# Fitting a nanobody to a DNA methyltransferase

A surface that mixes hydrophobic and charged groups poses two chemical problems at once. A binder must cover the nonpolar side chains closely enough to exclude water, and any charge it buries needs a partner to replace the water lost. The target here, a DNA methyltransferase from Catenulispora (possibly a single domain of it), offers such a surface across its strands and neighboring helices.

Target sequence: MIDIRDIDEPVAASQPLTRAITRYTMPGDLIVDLGCGDGRTLIEAIRADRLAIGIERNRRLAETAREAVVQATAHGGPGFAAVVVGELADVPKLIGPDSLGKATLVLVDMARVGVLGEHARVDAAEALGRFATVLDVGCALLRPGGHALVSAQSDLLDEIETAVDATSAFDMVEELCAPELGAVHRQVPAAVMRFAAAHA

Starting nanobody (VHH): DVQLQESGGGLVQAGGSLRLSCAASGSKKFIFAAGWWRQAPGKEREFVARIETGNYKYLADSVKGRFTISIDSAENTLALQMNRLKPEDTAVYYCFAFSYAQYWGQGTQVTVSS

Structure prediction before any mutation:
């Protein structure tokens, strides 16, 4: 079970994402955050001089994320971000055809897109169904040589790798451990998996 | 590609009004956000206003209540209505648009005399 106080330590939780943004993108590159929530990833992208698009189905969270984006840019953040309200499966339609194939990095926290409540566990079949949608959307969004970074519960990793292997759209490149990404202690650890788009 | 062109700048007395327009030409792009920034001599570029997909509008605190941002659907242009102008509003105003890349206009001078 996740300790509520671990959730309230945002610096440790945000460090892995910051390192991934600067590690796998250059200034001016496009990042897409699938299920951006209240916009923490978008703020990090702005601070790192990247372009970011956040997708969020919950209108209240999207409003929070938009305000955060405006505040970050108004206070001198060099990057830019926007929030699009919509369902994950509709993303290719929502962002228009000229934006497909342009992202350097796609980010998703499977707990965020797969769960109605923050602390509820998602069963494996539901998680895999949502992950298949992430693969389809990621394939449509990513430029050749781009990457998807997926955070998921560690007990789903074998199923996720199996699903990725069943497609030819992505190759798993690495699994990032919590120590490399910051000091985060959880009862069910989350792992960050990096997938490379297989072909142009 | 996308090219942005501002118009409507000029000299105006304090308390007056101006309307800036920004037209886009070139390749059609899905625009996630568009807006206005300004830069006075010797100062950093400053956020003024932006409009996002879904008609969400944001203005800097220094211009709230005086400036309005909108899209003119008939002209397919981005507009900034500036009312009750102050000498402190004197700057070069840049149109900006964000899609999968960022685009900037060349700027238009606004000068507010006392």

Residues are numbered sequentially along each chain, with no antibody numbering scheme. All structures are computed, and every verdict on binding is a prediction from a modeled interface, not a measurement.

At the outset, the binder's F96, F98 and several other residues gather around target F80. Its CDR1 loop lies against target I95 and D98, while CDR2 meets the helix bearing R66 and V70. Each design modifies the best one so far, called the incumbent, and is compared with it.

## 1. F to L at position 98

Predicted affinity after F to L at position 98 stands level with that of the incumbent. In CDR3, the phenylalanine rests on target L51, F80, A81 and A82. Leucine gives up A82 but reaches the rest, suggesting that a smaller hydrophobic group can cover this patch adequately. The starting design remains the incumbent.

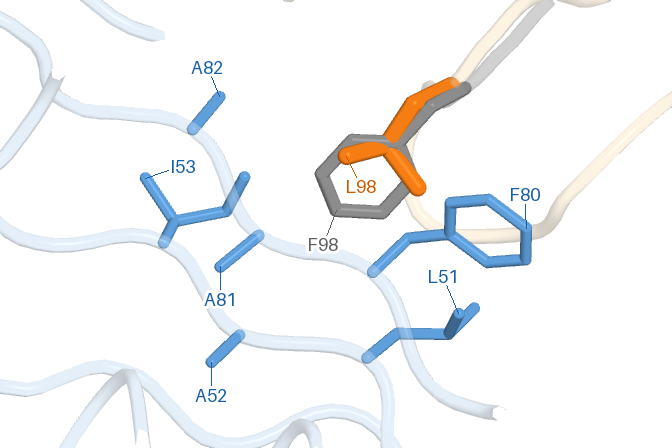
F to L at binder position 98, with the old side chain in gray, the new one in orange, and target L51, I53, F80 and A82 among the residues in blue. Dashes in these pictures mark polar contacts in a single prediction; the text follows the consensus of the predictions, so the two can differ.

## 2. N to G at position 55

The mutant with N to G at position 55 is predicted to be affinity-neutral. Neither residue makes a lasting contact with the target from this point in CDR2, so removing the amide apparently costs the interface little. Asparagine stays.

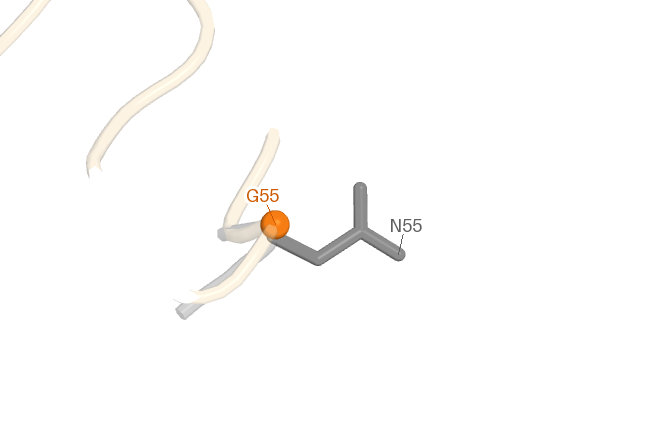
N to G at binder position 55, with no target residue near enough to be drawn.

## 3. A to Y at position 101

With A to Y at position 101, predicted binding gets worse. Both side chains only graze target L51 from CDR3, so the large ring buys no useful packing. Elsewhere, binder R50 gains contact with target F80 and binder W104 loses it. These shifts do not clearly explain the decline, and the replacement is dropped.

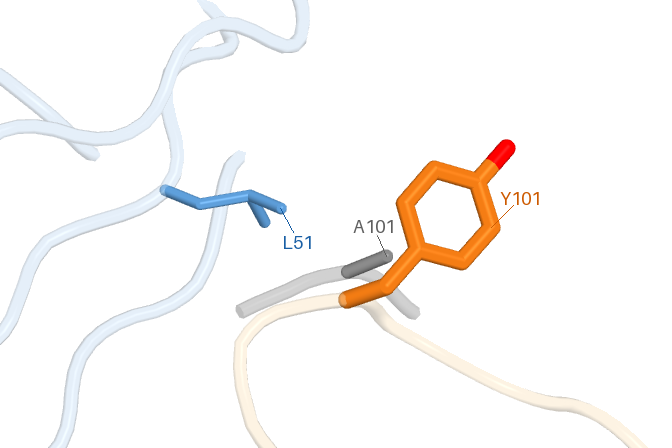
A to Y at binder position 101, beside target L51.

## 4. F to W at position 98

Predicted affinity after F to W at position 98 falls far below that of the incumbent. The phenylalanine's seat on target L51, F80, A81 and A82 gives way to a model with no reliable placement, so new contacts cannot be assigned. Since leucine is tolerated here, the likeliest inference is that tryptophan's double ring is too bulky. F98 is retained.

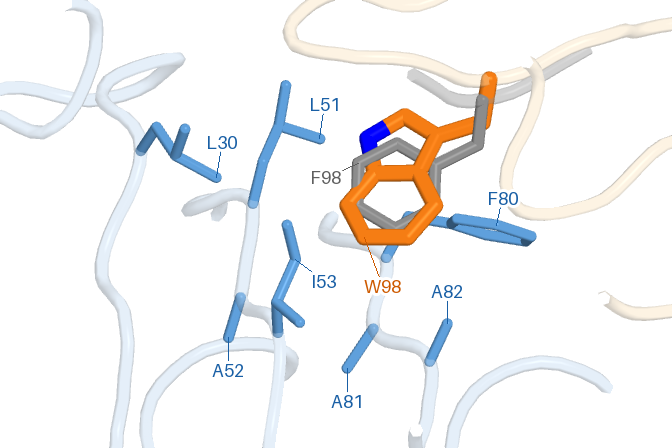
F to W at binder position 98, with target L30, L51, I53, F80 and A82 among the residues shown.

## 5. A to R at position 101

The prediction classes A to R at position 101 as affinity-enhancing. Like alanine, arginine merely brushes target L51, and it forms no salt bridge with the target. The gains lie elsewhere: binder F30 meets target G96, binder A33 meets F80, and binder R50 meets V70. Binder W104 leaves target F80, as it also does with tyrosine at 101, so that loss cannot distinguish the two outcomes. A small resettling of the binder may account for the benefit. This design becomes the incumbent.

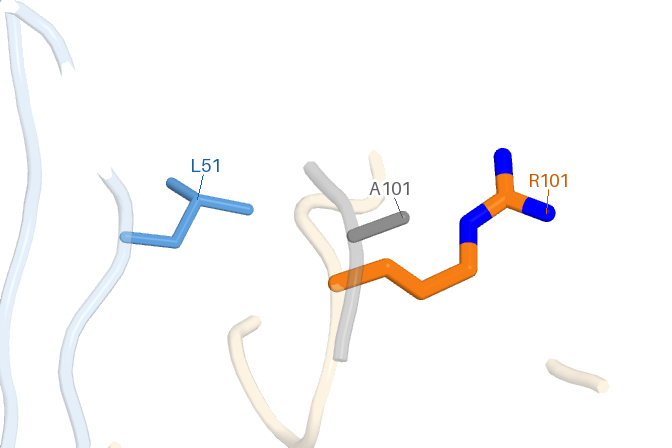
A to R at binder position 101, beside target L51.

## 6. F to L at position 32

When it comes to F to L at position 32, modeled binding gets better. In the incumbent, this CDR1 phenylalanine touches target V84 and I95. Leucine keeps V84 and exchanges I95 for the strand residues I53 and A82, while binder Y56 gains contact with target E63. A branched, flexible side chain plausibly fits this aliphatic surface better than a flat ring. L32 is carried forward alongside R101.

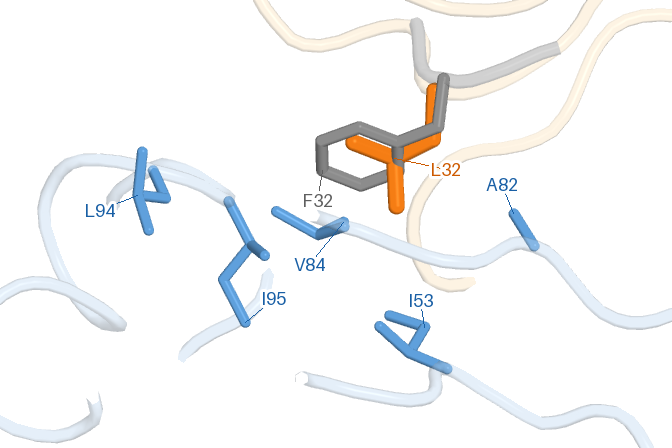
F to L at binder position 32, among target I53, A82, V84, L94 and I95.

## 7. A to V at position 33, E to D at position 52 and G to Q at position 54

Predicted affinity after A to V at position 33, E to D at position 52 and G to Q at position 54 stands above that of the incumbent. In CDR1, valine keeps alanine's contact with target F80 and adds A82. In CDR2, aspartate preserves the salt bridge to target R66, though without the packing that the longer glutamate provides.

Glycine at 54 has no steady partner, whereas glutamine lies against target V84 and V85 and hydrogen-bonds to R66 and the V85 backbone. Its amide suits a place where polar groups border nonpolar ones. Meanwhile, binder F30 trades target P97 for L94, binder L32 leaves V84, and binder Y56 leaves E63. The replacements arrive together, so none can be credited alone. All three enter the incumbent.

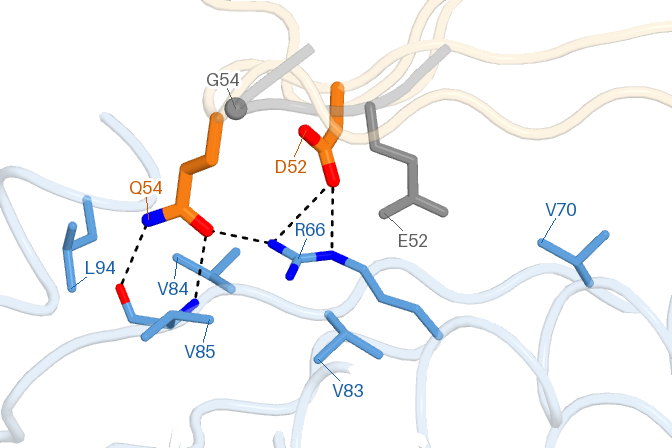
G to Q at binder position 54 and E to D at position 52, near target R66, V70, V83, V84 and V85.

## 8. Y to T at position 100

The mutant with Y to T at position 100 is computed to be affinity-neutral. The CDR3 tyrosine lies along target D98, S99 and K102. Threonine keeps S99 and K102 and touches L30 in place of D98. This largely polar edge seems not to require a ring, but the replacement brings no clear advantage and is not kept.

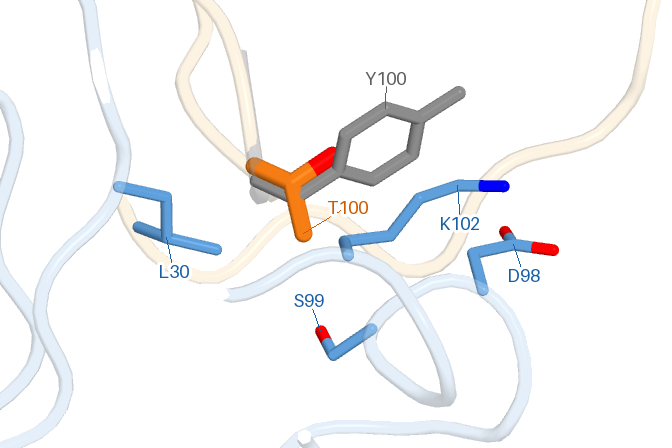
Y to T at binder position 100, with target L30, D98, S99 and K102.

## 9. D to G at position 52

With D to G at position 52, predicted binding gets far worse. Glycine loses the salt bridge to target R66 and makes no steady contact of its own. Binder V33 also leaves target F80 and binder Q54 leaves V84, although binder F98 picks up A81. The lost charge pair may contribute, but glycine could also loosen CDR2, and this design cannot separate the two effects. D52 stays.

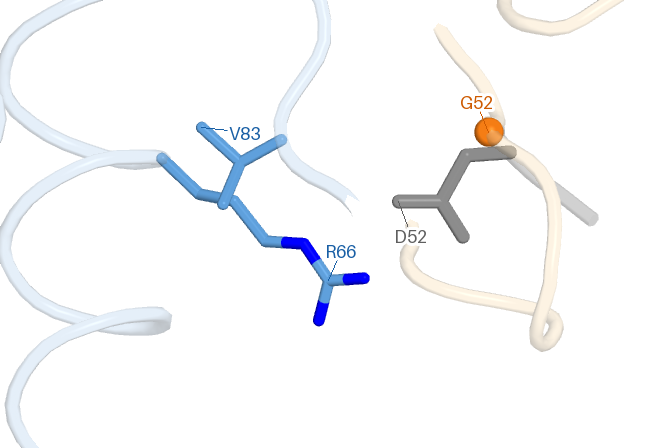
D to G at binder position 52, near target R66 and V83.

## 10. Y to I at position 58

Predicted affinity after Y to I at position 58 matches that of the incumbent. The CDR2 tyrosine touches target V70, while isoleucine reaches R66 and E67 as well. Binder Y56 gains packing with target E63 and a hydrogen bond to E67, and binder Q102 reaches F80, but binder F47 loses A74. A wider set of contacts need not mean a better interface. The incumbent is unchanged.

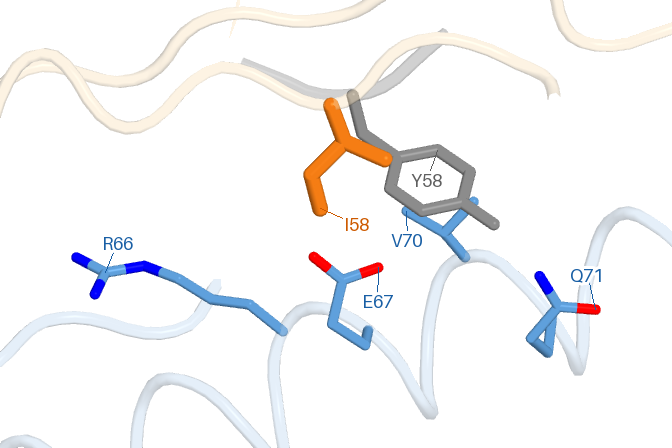
Y to I at binder position 58, against target R66, E67, V70 and Q71.

## 11. Q to L at position 102

The model places Q to L at position 102 in the affinity-neutral class. Glutamine in CDR3 rests on target L51, and leucine adds F80. Although leucine suits both partners chemically, the extra contact may bury too little surface to matter. Glutamine is retained.

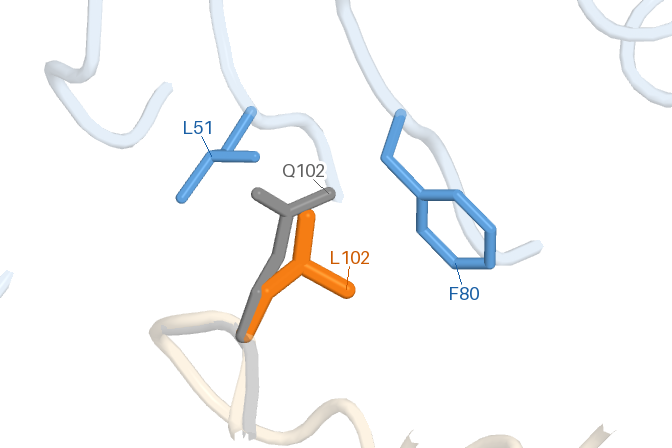
Q to L at binder position 102, beside target L51 and F80.

## 12. K to L at position 29, F to S at position 30 and Y to I at position 58

As for K to L at position 29, F to S at position 30 and Y to I at position 58, predicted binding stays about where it was. Leucine at 29 touches target D98, whereas lysine has no steady partner. Serine at 30 gives up phenylalanine's packing on target L94 and I95, keeps G96, and makes a backbone hydrogen bond to D98. Isoleucine repeats the contact changes of design 10. Either the ring at 30 is dispensable or the new contacts offset its loss. None of these replacements is adopted.

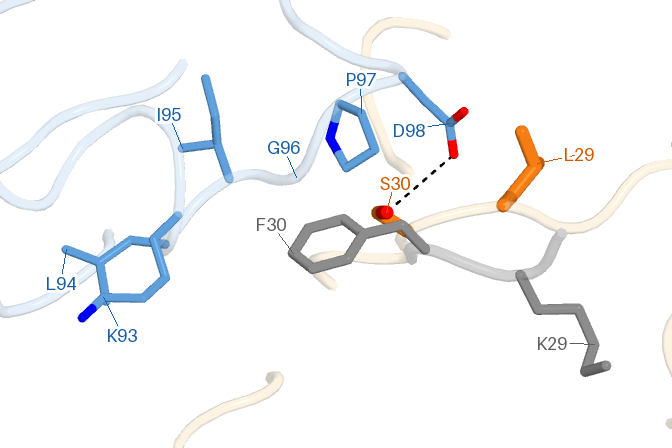
F to S at binder position 30 and K to L at position 29, along target residues K93 through D98.

## 13. Y to D at position 100

Predicted affinity after Y to D at position 100 remains level with that of the incumbent. Aspartate keeps tyrosine's contacts with target D98 and K102, loses S99, and forms a salt bridge with K102. However, binder K29 now lies close to the like-charged K102, and binder L32 loses target A82. These costs, or that of stripping water from a carboxylate, may cancel the attraction. Tyrosine stays.

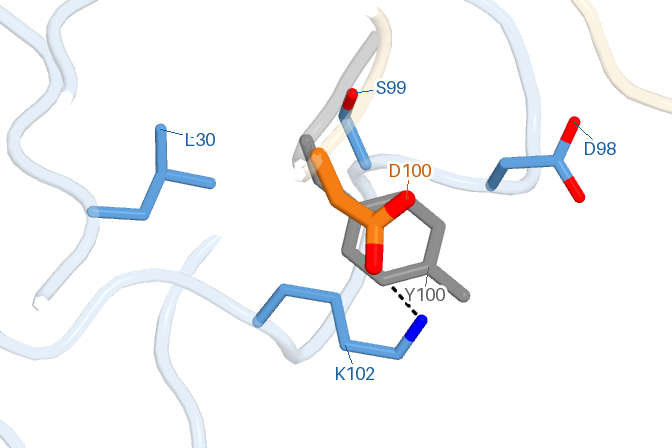
Y to D at binder position 100, with target L30, D98, S99 and K102.

## 14. R to A at position 50, D to S at position 52 and Y to W at position 100

The mutant combining R to A at position 50, D to S at position 52 and Y to W at position 100 is predicted to be affinity-neutral. Alanine surrenders arginine's packing on target V70 and F80 and its hydrogen bond to the A81 backbone. Serine loses the salt bridge to target R66. Tryptophan keeps tyrosine's partners and adds a hydrogen bond to the backbone of target D98.

Around them, binder F47 moves from target A74 to F80, and binder Y56 gains a hydrogen bond to R59 and packing on V85. Binder Q54 loses its hydrogen bond to target R66 and its contact with V84. The salt bridge is thus dispensable in this combination. Serine may support the loop better than glycine does in design 9, or the other changes may compensate. The incumbent stands.

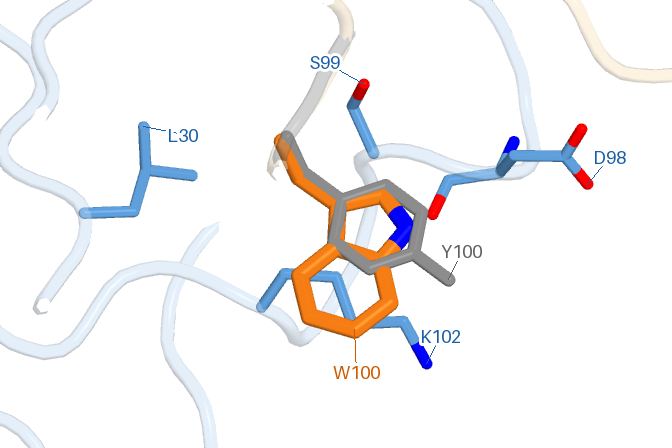
Y to W at binder position 100, with target L30, D98, S99 and K102.

## 15. F to I at position 30

With F to I at position 30, modeled binding is essentially unchanged. Isoleucine retains target I95 and G96 but loses L94, and binder Q54 slips off target V84. An aliphatic side chain appears to serve about as well as the ring here. The replacement is not carried forward.

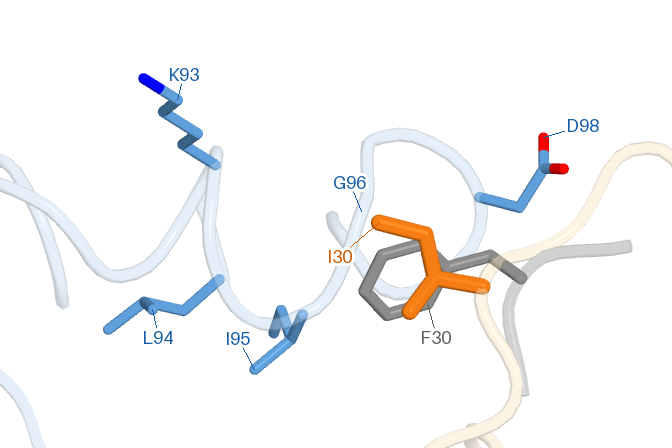
F to I at binder position 30, near target K93, L94, I95, G96 and D98.

## The resulting nanobody

The best design overall is design 7, which carries L32, V33, D52, Q54 and R101. Its interface is modeled with confidence, and its predicted binding is far better than that of the starting nanobody.

Final sequence: DVQLQESGGGLVQAGGSLRLSCAASGSKKFILVAGWWRQAPGKEREFVARIDTQNYKYLADSVKGRFTISIDSAENTLALQMNRLKPEDTAVYYCFAFSYRQYWGQGTQVTVSS

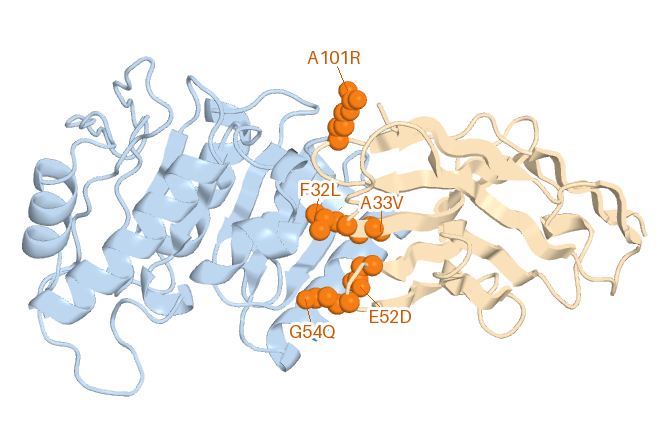
The final complex, with the target in pale blue, the binder in pale orange, and side chains that differ from the start as orange spheres.

## What this target asks of a binder

The predictions favor well-fitted hydrophobic side chains over the target's strand residues L51, I53, F80 and A82. Binder L32, V33, F96 and F98 supply this cover. Leucine is preferred to phenylalanine at 32, while either serves at 98, where tryptophan should be avoided.

Around target R66, the favored arrangement is an acid at binder position 52 and a glutamine at 54 that also reaches the V85 backbone, although D52 and Q54 show their predicted benefit only together with V33. Glycine at 52 is strongly disfavored, even though one combination tolerates serine. At binder position 101, the predictions favor arginine and disfavor tyrosine, for reasons that direct contacts leave unclear.

Binder F47, R50 and Y58 cover target V70, and binder F30 lies against target L94 and I95. Positions 30, 55, 58, 100 and 102 accept the alternatives tried with little predicted change, so an extra contact or charge pair at these positions is not in itself a reason to expect tighter binding.